The target is AlpA, a phage transcriptional regulator from Spirochaetales, or possibly one domain of it.

Target sequence: MEAVQKPLDVDGAAQFTGLKKSYLYKLIHLGKIPCYKPTGGKVFFTQADLETFIFRGRQSADYEIRNGMDTQLTRGVV

Starting antibody Fv (heavy chain H:, light chain L:, each numbered sequentially): VH: QVQLLQSGAELVRPGSSVKISCKASGYTFTDHNMHWVKQRPGQGLEWIGQIKPSNGNTHYNGNFRDKATLTADKSSSTAYMHLSSLTSEDSAVYFCARGGKGDNVLAYWGQGTLVTVSA VL: DIQMTQSPASLSVSVGETVTITCRASENIDEELIWYQQKQGKSPQLLVYAASILADGVPSRFSGSGSGTQYSLKINSLQSEDFGSYYCQHNDNTSSTFGAGTKLEIK

In silico complex, binder last:
């Protein structure tokens, strides 16, 4: 079965990500998130691109560090 | 720092043409649309059009479609606007302005170029 | 094309007052509304985009708000350097419309 990407407008993207619409517009302005303007007016996103943005910069949990899944050294880790 | 430096003032006769330049620096020229805006003395702002420097695609205000031609030279990071068949109605200050990376919010403006059309 | 109706056309106010300028779009513009300030003889400067985001370096006495078709720019505790003209704008990928402007004069 081929996956069909569901387009989300700015309202849908805000609802999906939990981010404010104004923040999404700021990300667009700065070029920090992919978007689509098929008719030149309205802005759309794919769920995949929103997920990619939201889940960037994953921080490992203590159990992952303890089990050797991530070997980070940070100042002030207690 | 982003800078848009426009060519100097022009005094021209009716029926002639003029080409205004806008030299961009401090950013990747092909990453942002360039816009042009007209302001007659004591009047408001009027959008002329935009160009995408990466591919040369343009969009115009319908009032300027037969008046203005927008071009961009990637090698010199310079946008140009050619105004043809000049009349007294074309006497104005013309600004270039740079859009955002993913939108057309005009955060950076050139200093303006005064064009005076005088018989 | 979307029409932008800006009001008032002019205001005469004193330093320290609070000013509100409005902009009405002919249709829902989904908070894609921009505000500019232009001082006499200068280029326009970005104040607000996305209806409510202050551009870098803009004093916090400026604020934008609104949704749908109705938008406002508010200046709290007006300063002498705030006089000039103010413009709203809506842009999409292919076109742009400015409001007619509001001239803010210090009394």
């Amino acid at each position: 079965m081929e996956a069909v990407q569901k387009p989300l407008d700015v309202d849908g993207a805000a609802q999906f990500t939990g981010l404010k619409k104004s923040y999404l517009y700021k990300l667009i302005h700065l070029g920090k998130i992919p978007c689509y303007k098929p008719t030149g007016g309205k802005v759309f996103f794919t769920q995949a691109d929103l997920e990619t943005f939201i889940f960037r910069g994953r921080q490992s949990a203590d159990y992952e560090i303890r089990n050797g899944m991530d070997t980070q050294l940070t100042r002030g880790v207690v | 720092q982003v800078q848009l430096l426009q060519s100097g003032a022009e005094l021209v006769r009716p029926g002639s043409s003029v080409k205004i330049s806008c030299k961009a620096s401090g950013y990747t020229f092909t990453d942002h649309n360039m816009h042009w805006v007209k302001q007659r003395p004591g009047q408001g702002l009027e959008w002329i059009g935009q160009i995408k420097p990466s591919n040369g695609n343009t969009h115009y205000n319908g009032n300027f479609r037969d008046k203005a031609t927008l071009t961009a030279d990637k090698s010199s990071s310079t946008a140009y606007m050619h105004l043809s068949s000049l009349t007294s109605e074309d006497s104005a200050v013309y600004f270039c302005a740079r859009g955002g990376k993913g939108d057309n919010v005009l955060a950076y403006w050139g200093q303006g170029t005064l064009v005076t059309v005088s018989a | 094309d979307i029409q932008m109706t800006q009001s008032p056309a002019s205001l005469s106010v004193s330093v320290g007052e609070t000013v509100t300028i409005t902009c009405r779009a002919s249709e829902n513009i989904d908070e894609e509304l921009i505000w500019y300030q232009q001082k006499q003889g200068k280029s326009p400067q970005l104040l607000v985009y996305a209806a409510s985001i202050l551009a870098d370096g803009v004093p916090s006495r400026f604020s934008g708000s609104g949704s749908g078709t109705q938008y406002s720019l508010k200046i709290n505790s007006l300063q002498s350097e705030d006089f000039g003209s103010y413009y709203c704008q809506h842009n999409d990928n292919t076109s742009s419309t400015f409001g007619a402007g509001t001239k803010l004069e210090i009394k």

Nothing was measured in a laboratory, and all structures and binding effects here are computed predictions.

The first mutant was L:p.Asp92Tyr, in CDR-L3, where the aspartate lay against target Gly40 and Gly41. The change was predicted to improve binding, and this became the working design. The tyrosine only grazed target Gly41 and Lys42, while L:Asn93 lost its contacts and L:Thr94 settled against target Gly40. These shifts did not clearly explain the gain.

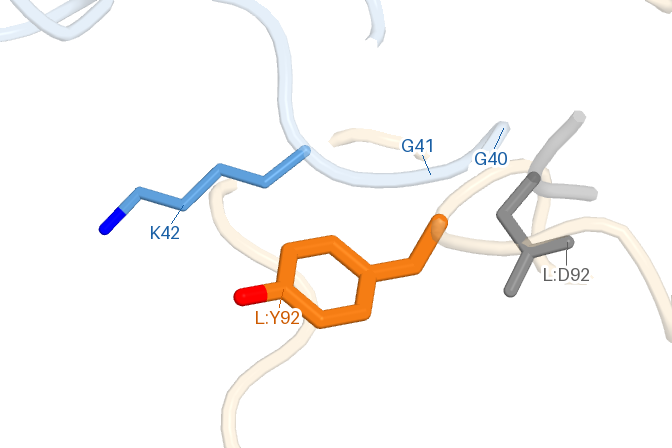
L:p.Asp92Tyr beside target Gly40, Gly41 and Lys42, with the old side chain gray, the new one orange and target residues blue. Here and below, any dashes link polar atoms that lie close in one sampled model; the text counts only contacts that most of the models share.

L:p.Tyr49His replaced a framework tyrosine that rested on target Lys26 and His29. Predicted binding was reduced, so the tyrosine stayed. The mutant could not be placed reliably, perhaps because the smaller, more polar ring covered this helical surface poorly.

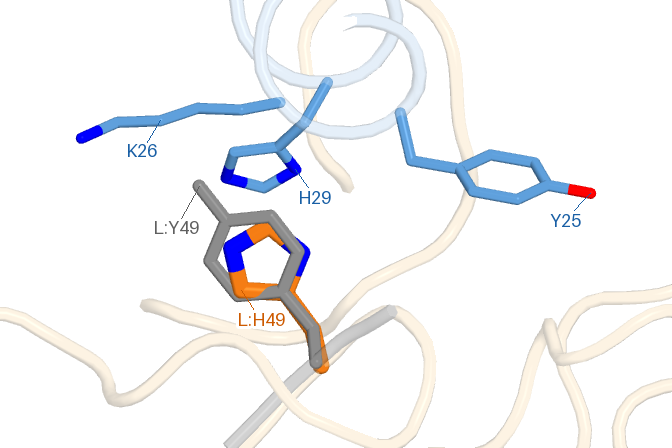
L:p.Tyr49His near target Tyr25, Lys26 and His29.

Next came H:p.Gly102Ser/L:p.Asp30Ser/L:p.Tyr49Ala. The CDR-H3 glycine made backbone hydrogen bonds with target Ile28 and Lys37. The CDR-L1 aspartate paired with target Lys21 and hydrogen-bonded to target Tyr25, and the tyrosine covered target Lys26 and His29. This mutant ranked far lower and was dropped. Its binding geometry was uncertain, and with three contact sites altered, no single change could be blamed.

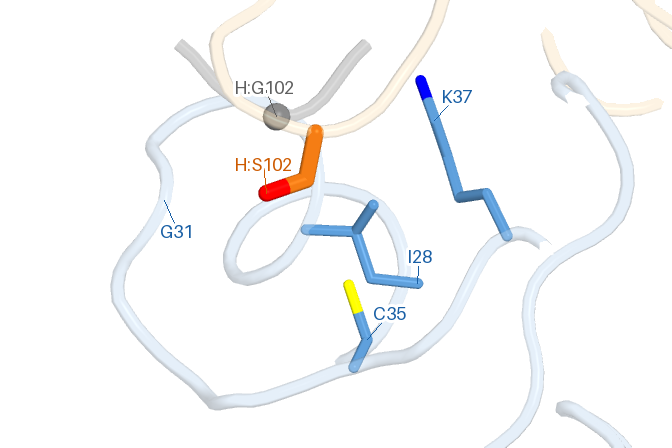
H:p.Gly102Ser near target Ile28, Gly31, Cys35 and Lys37.

H:p.Lys101Gly removed a CDR-H3 side chain from a residue that touched target Gly31 and made a backbone hydrogen bond with target His29. It was computed to be unfavorable and was not kept. The backbone bond survived, but the Gly31 contact disappeared, as did a hydrogen bond from L:Asp30 to target Tyr25. The long lysine side chain probably supplied useful packing.

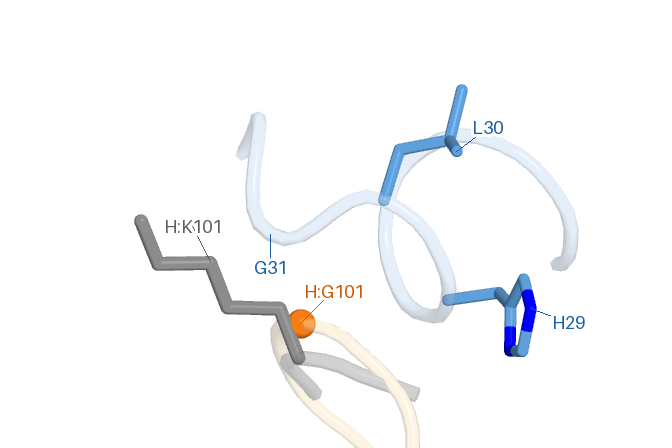
H:p.Lys101Gly beside target His29, Leu30 and Gly31.

L:p.Asp30Glu lengthened the acid that engaged target Lys21 and Tyr25 and sat near the like-charged target Asp11. Predicted binding was essentially unchanged, and the aspartate remained. Glutamate formed its salt bridge with target Lys42 instead, and lay near both target Asp9 and Asp11. On this patch of mixed charge, it apparently traded one arrangement for a comparable one.

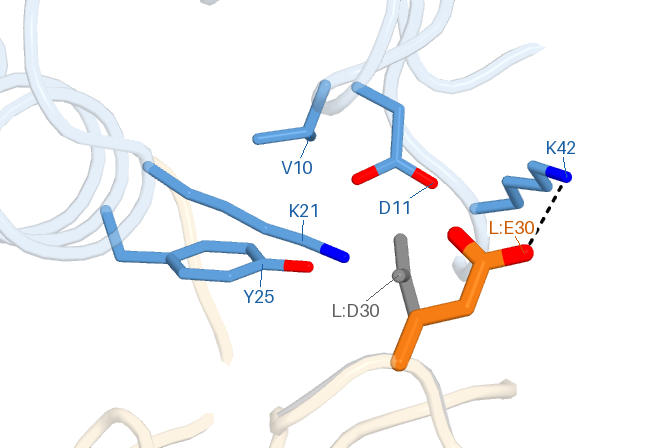
L:p.Asp30Glu among target Val10, Asp11, Lys21, Tyr25 and Lys42.

H:p.Gly102Ser was then made alone, at the glycine whose backbone bonded to target Ile28 and Lys37. It was predicted to impair binding and was discarded. No dependable structure emerged. Glycine permits close approach and unusual backbone angles, and this loop may have needed either property.

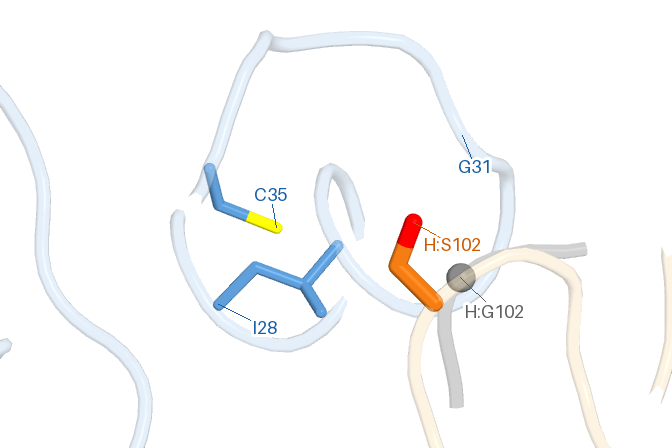
H:p.Gly102Ser near target Ile28, Gly31 and Cys35.

L:p.Tyr49Phe took the hydroxyl off the ring lying on target Lys26 and His29. The change was predicted to be harmless but offered no gain, so it was not adopted. Phenylalanine kept both contacts. Taken with the histidine mutant, this suggested that the six-membered aromatic ring mattered and the hydroxyl did not.

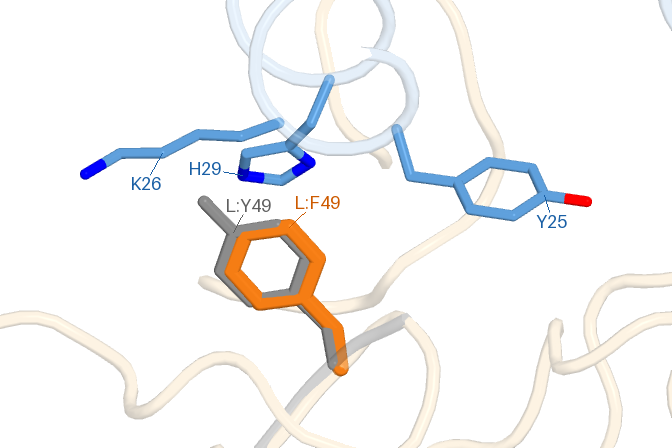
L:p.Tyr49Phe near target Tyr25, Lys26 and His29.

H:p.Lys101Ser put a short polar residue where lysine met target His29 and Gly31. The mutant ranked lower, and lysine was retained. Its contacts could not be assigned with confidence, but serine, like glycine, presumably lacked the reach to pack there.

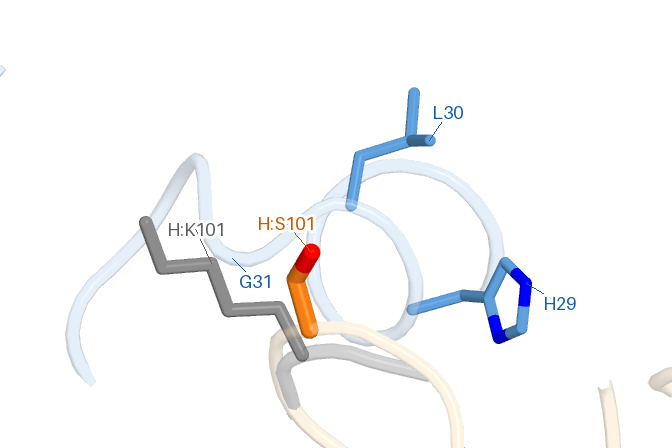
H:p.Lys101Ser beside target His29, Leu30 and Gly31.

L:p.Glu32Tyr, in CDR-L1, replaced a glutamate whose only partner was target Tyr25. Predicted binding was greatly improved, making this the new working design. The tyrosine packed against target Tyr25, Gly41 and Lys42 and hydrogen-bonded to the backbone of target Val43. It probably helped by bridging the target's helix and loop with one rigid side chain. Although L:Asp30 lost its bonds to target Lys21 and Tyr25, CDR-H3 gained contacts: H:Lys101 with target Leu30, H:Gly102 with target His29, and H:Asn104 with target Gly40.

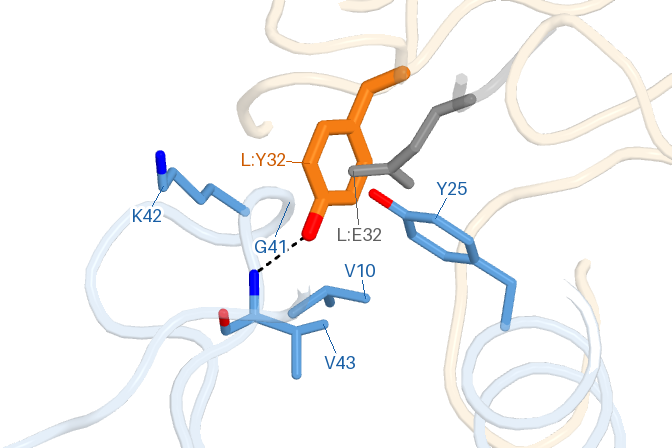
L:p.Glu32Tyr among target Val10, Tyr25, Gly41, Lys42 and Val43.

L:p.Tyr32Thr shortened the side chain spanning target Tyr25 and Gly41 to Val43, while keeping a hydroxyl. This was predicted to be harmful and was set aside. Threonine touched only Tyr25, and the recent CDR-H3 contacts vanished, though L:Asp30 recovered its bonds. A hydroxyl on so short a side chain seemed unable to reach the target loop.

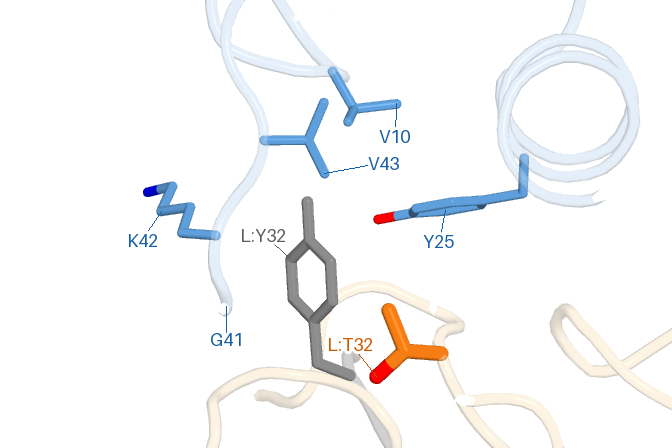
L:p.Tyr32Thr among target Val10, Tyr25, Gly41, Lys42 and Val43.

L:p.Tyr32His offered a smaller ring in place of the same bridging tyrosine. It ranked lower, leaving the working design as it was. Histidine packed only on target Lys42 and missed the Val43 backbone, suggesting that an aromatic ring without tyrosine's length was insufficient.

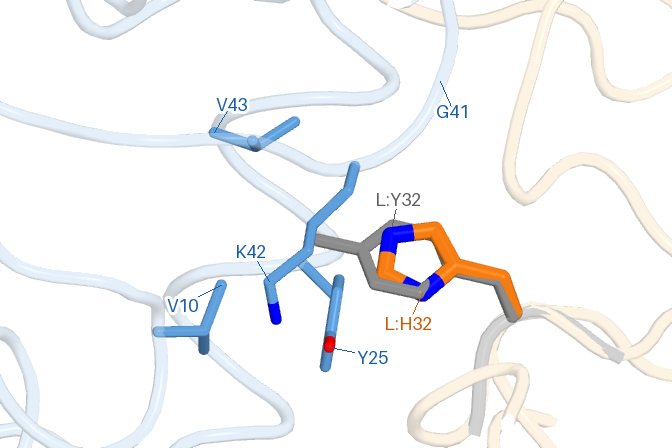
L:p.Tyr32His among target Val10, Tyr25, Gly41, Lys42 and Val43.

H:p.Ala107Asp/L:p.Asn91Gly/L:p.Thr94Tyr altered both CDR3 loops. The alanine had no stable target contact, and the asparagine brushed target Gly41 and Lys42. The threonine touched target Gly40 and made a backbone hydrogen bond with target Thr39. The combination was computed to be favorable, and all three changes entered the working design. H:Asp107 packed against and hydrogen-bonded to target His29, L:Tyr94 added packing on Thr39, and L:Gly91 remained peripheral. A few contacts elsewhere were lost, including the bond from H:Gly102 to His29. The added contacts may have outweighed those losses, but no change could be credited individually.

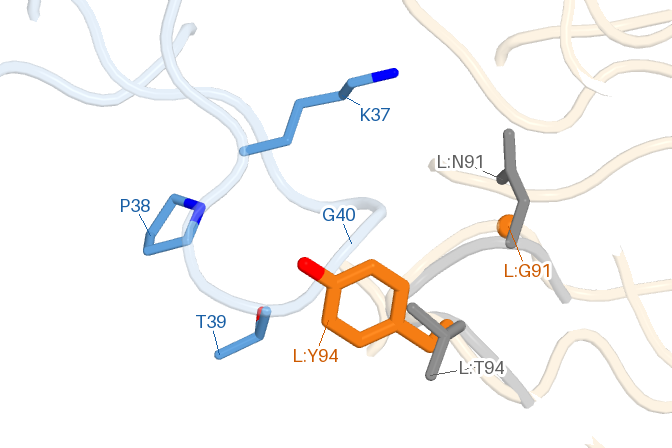
L:p.Asn91Gly/L:p.Thr94Tyr near target Lys37, Pro38, Thr39 and Gly40.

L:p.Ala50Tyr enlarged a CDR-L2 residue that touched target Tyr25. The mutant ranked about the same, and alanine stayed. The new ring also packed on Tyr25. L:Glu31 and L:Ile53 gained contact with that residue while L:Asp30 and L:Tyr32 lost it, so the extra bulk seemed merely to redistribute interactions.

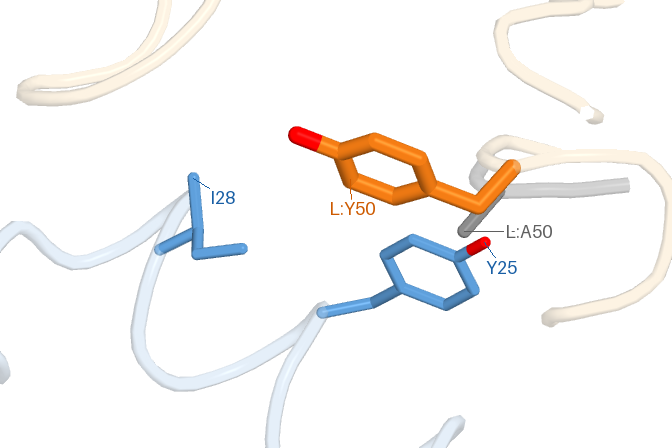
L:p.Ala50Tyr near target Tyr25 and Ile28.

L:p.Asp30Val/L:p.Tyr49Asp/L:p.Tyr94Gln followed. By now the aspartate bonded to target Tyr25 and Lys42, L:Tyr49 rested on target His29, and L:Tyr94 covered target Thr39 and Gly40. The set was predicted to impair binding severely and was rejected. No trustworthy arrangement was found. Removing a salt bridge and two packing rings was a plausible cause, though their shares were unknown.

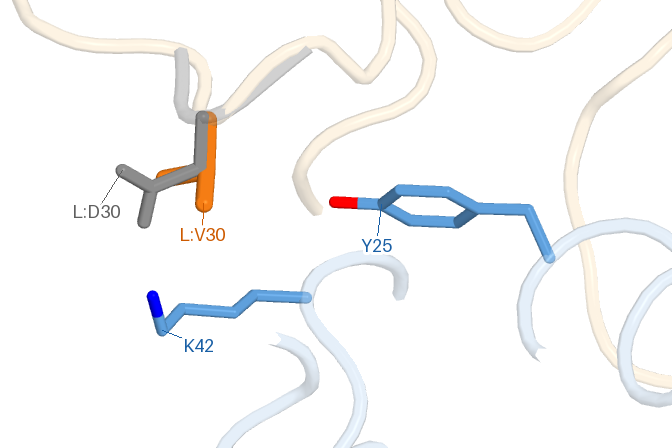
L:p.Asp30Val near target Tyr25 and Lys42, with the mutant overlaid on the earlier design's pose.

H:p.Asp107Ser/L:p.Tyr32His/L:p.Tyr92Phe changed the aspartate on target His29, the tyrosine linking target Tyr25, Lys42 and Val43, and the tyrosine that now packed and backbone-bonded with target Lys42. Predicted binding was reduced, and none of the changes was kept. H:Ser107 held the hydrogen bond but lost the packing, while L:Phe92 preserved both of its contacts. L:His32 touched Tyr25 and bonded to the backbone of target Gly41, missing Lys42 and Val43. Having been unfavorable alone, the histidine probably contributed to the decline.

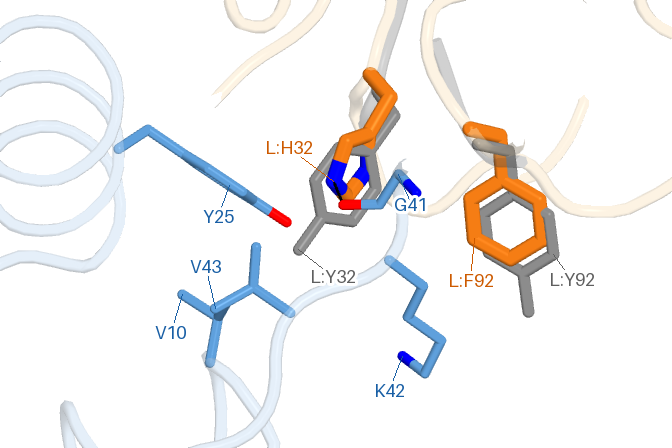
L:p.Tyr32His/L:p.Tyr92Phe among target Val10, Tyr25, Gly41, Lys42 and Val43.

The best design overall carried H:p.Ala107Asp/L:p.Glu32Tyr/L:p.Asn91Gly/L:p.Asp92Tyr/L:p.Thr94Tyr. It ranked far higher than the start, with a confidently predicted interface.

Final sequence: VH: QVQLLQSGAELVRPGSSVKISCKASGYTFTDHNMHWVKQRPGQGLEWIGQIKPSNGNTHYNGNFRDKATLTADKSSSTAYMHLSSLTSEDSAVYFCARGGKGDNVLDYWGQGTLVTVSA VL: DIQMTQSPASLSVSVGETVTITCRASENIDEYLIWYQQKQGKSPQLLVYAASILADGVPSRFSGSGSGTQYSLKINSLQSEDFGSYYCQHGYNYSSTFGAGTKLEIK

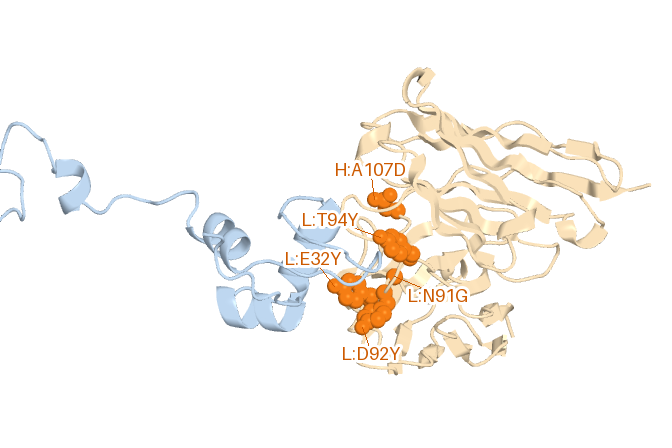
The final complex, with the target pale blue, the binder pale orange and the changed side chains as orange spheres.

Overall, the predictions favored a binder that held both the target helix around Tyr25 and His29 and the target loop from Thr39 to Val43. The clearest preference was for L:Tyr32, long enough to join the two. Around target His29, the favored residues were a long H:Lys101, a compact H:Gly102 and tyrosine or phenylalanine at L:49. L:Tyr92 was preferred to aspartate beside the target loop, while H:Asp107, L:Gly91 and L:Tyr94 were supported only as a group. Either acid served at L:30, and extra bulk at L:50 brought no gain. The predictions argued against shortening L:32 or H:101, adding even a serine side chain at H:102, or giving up the six-membered ring at L:49.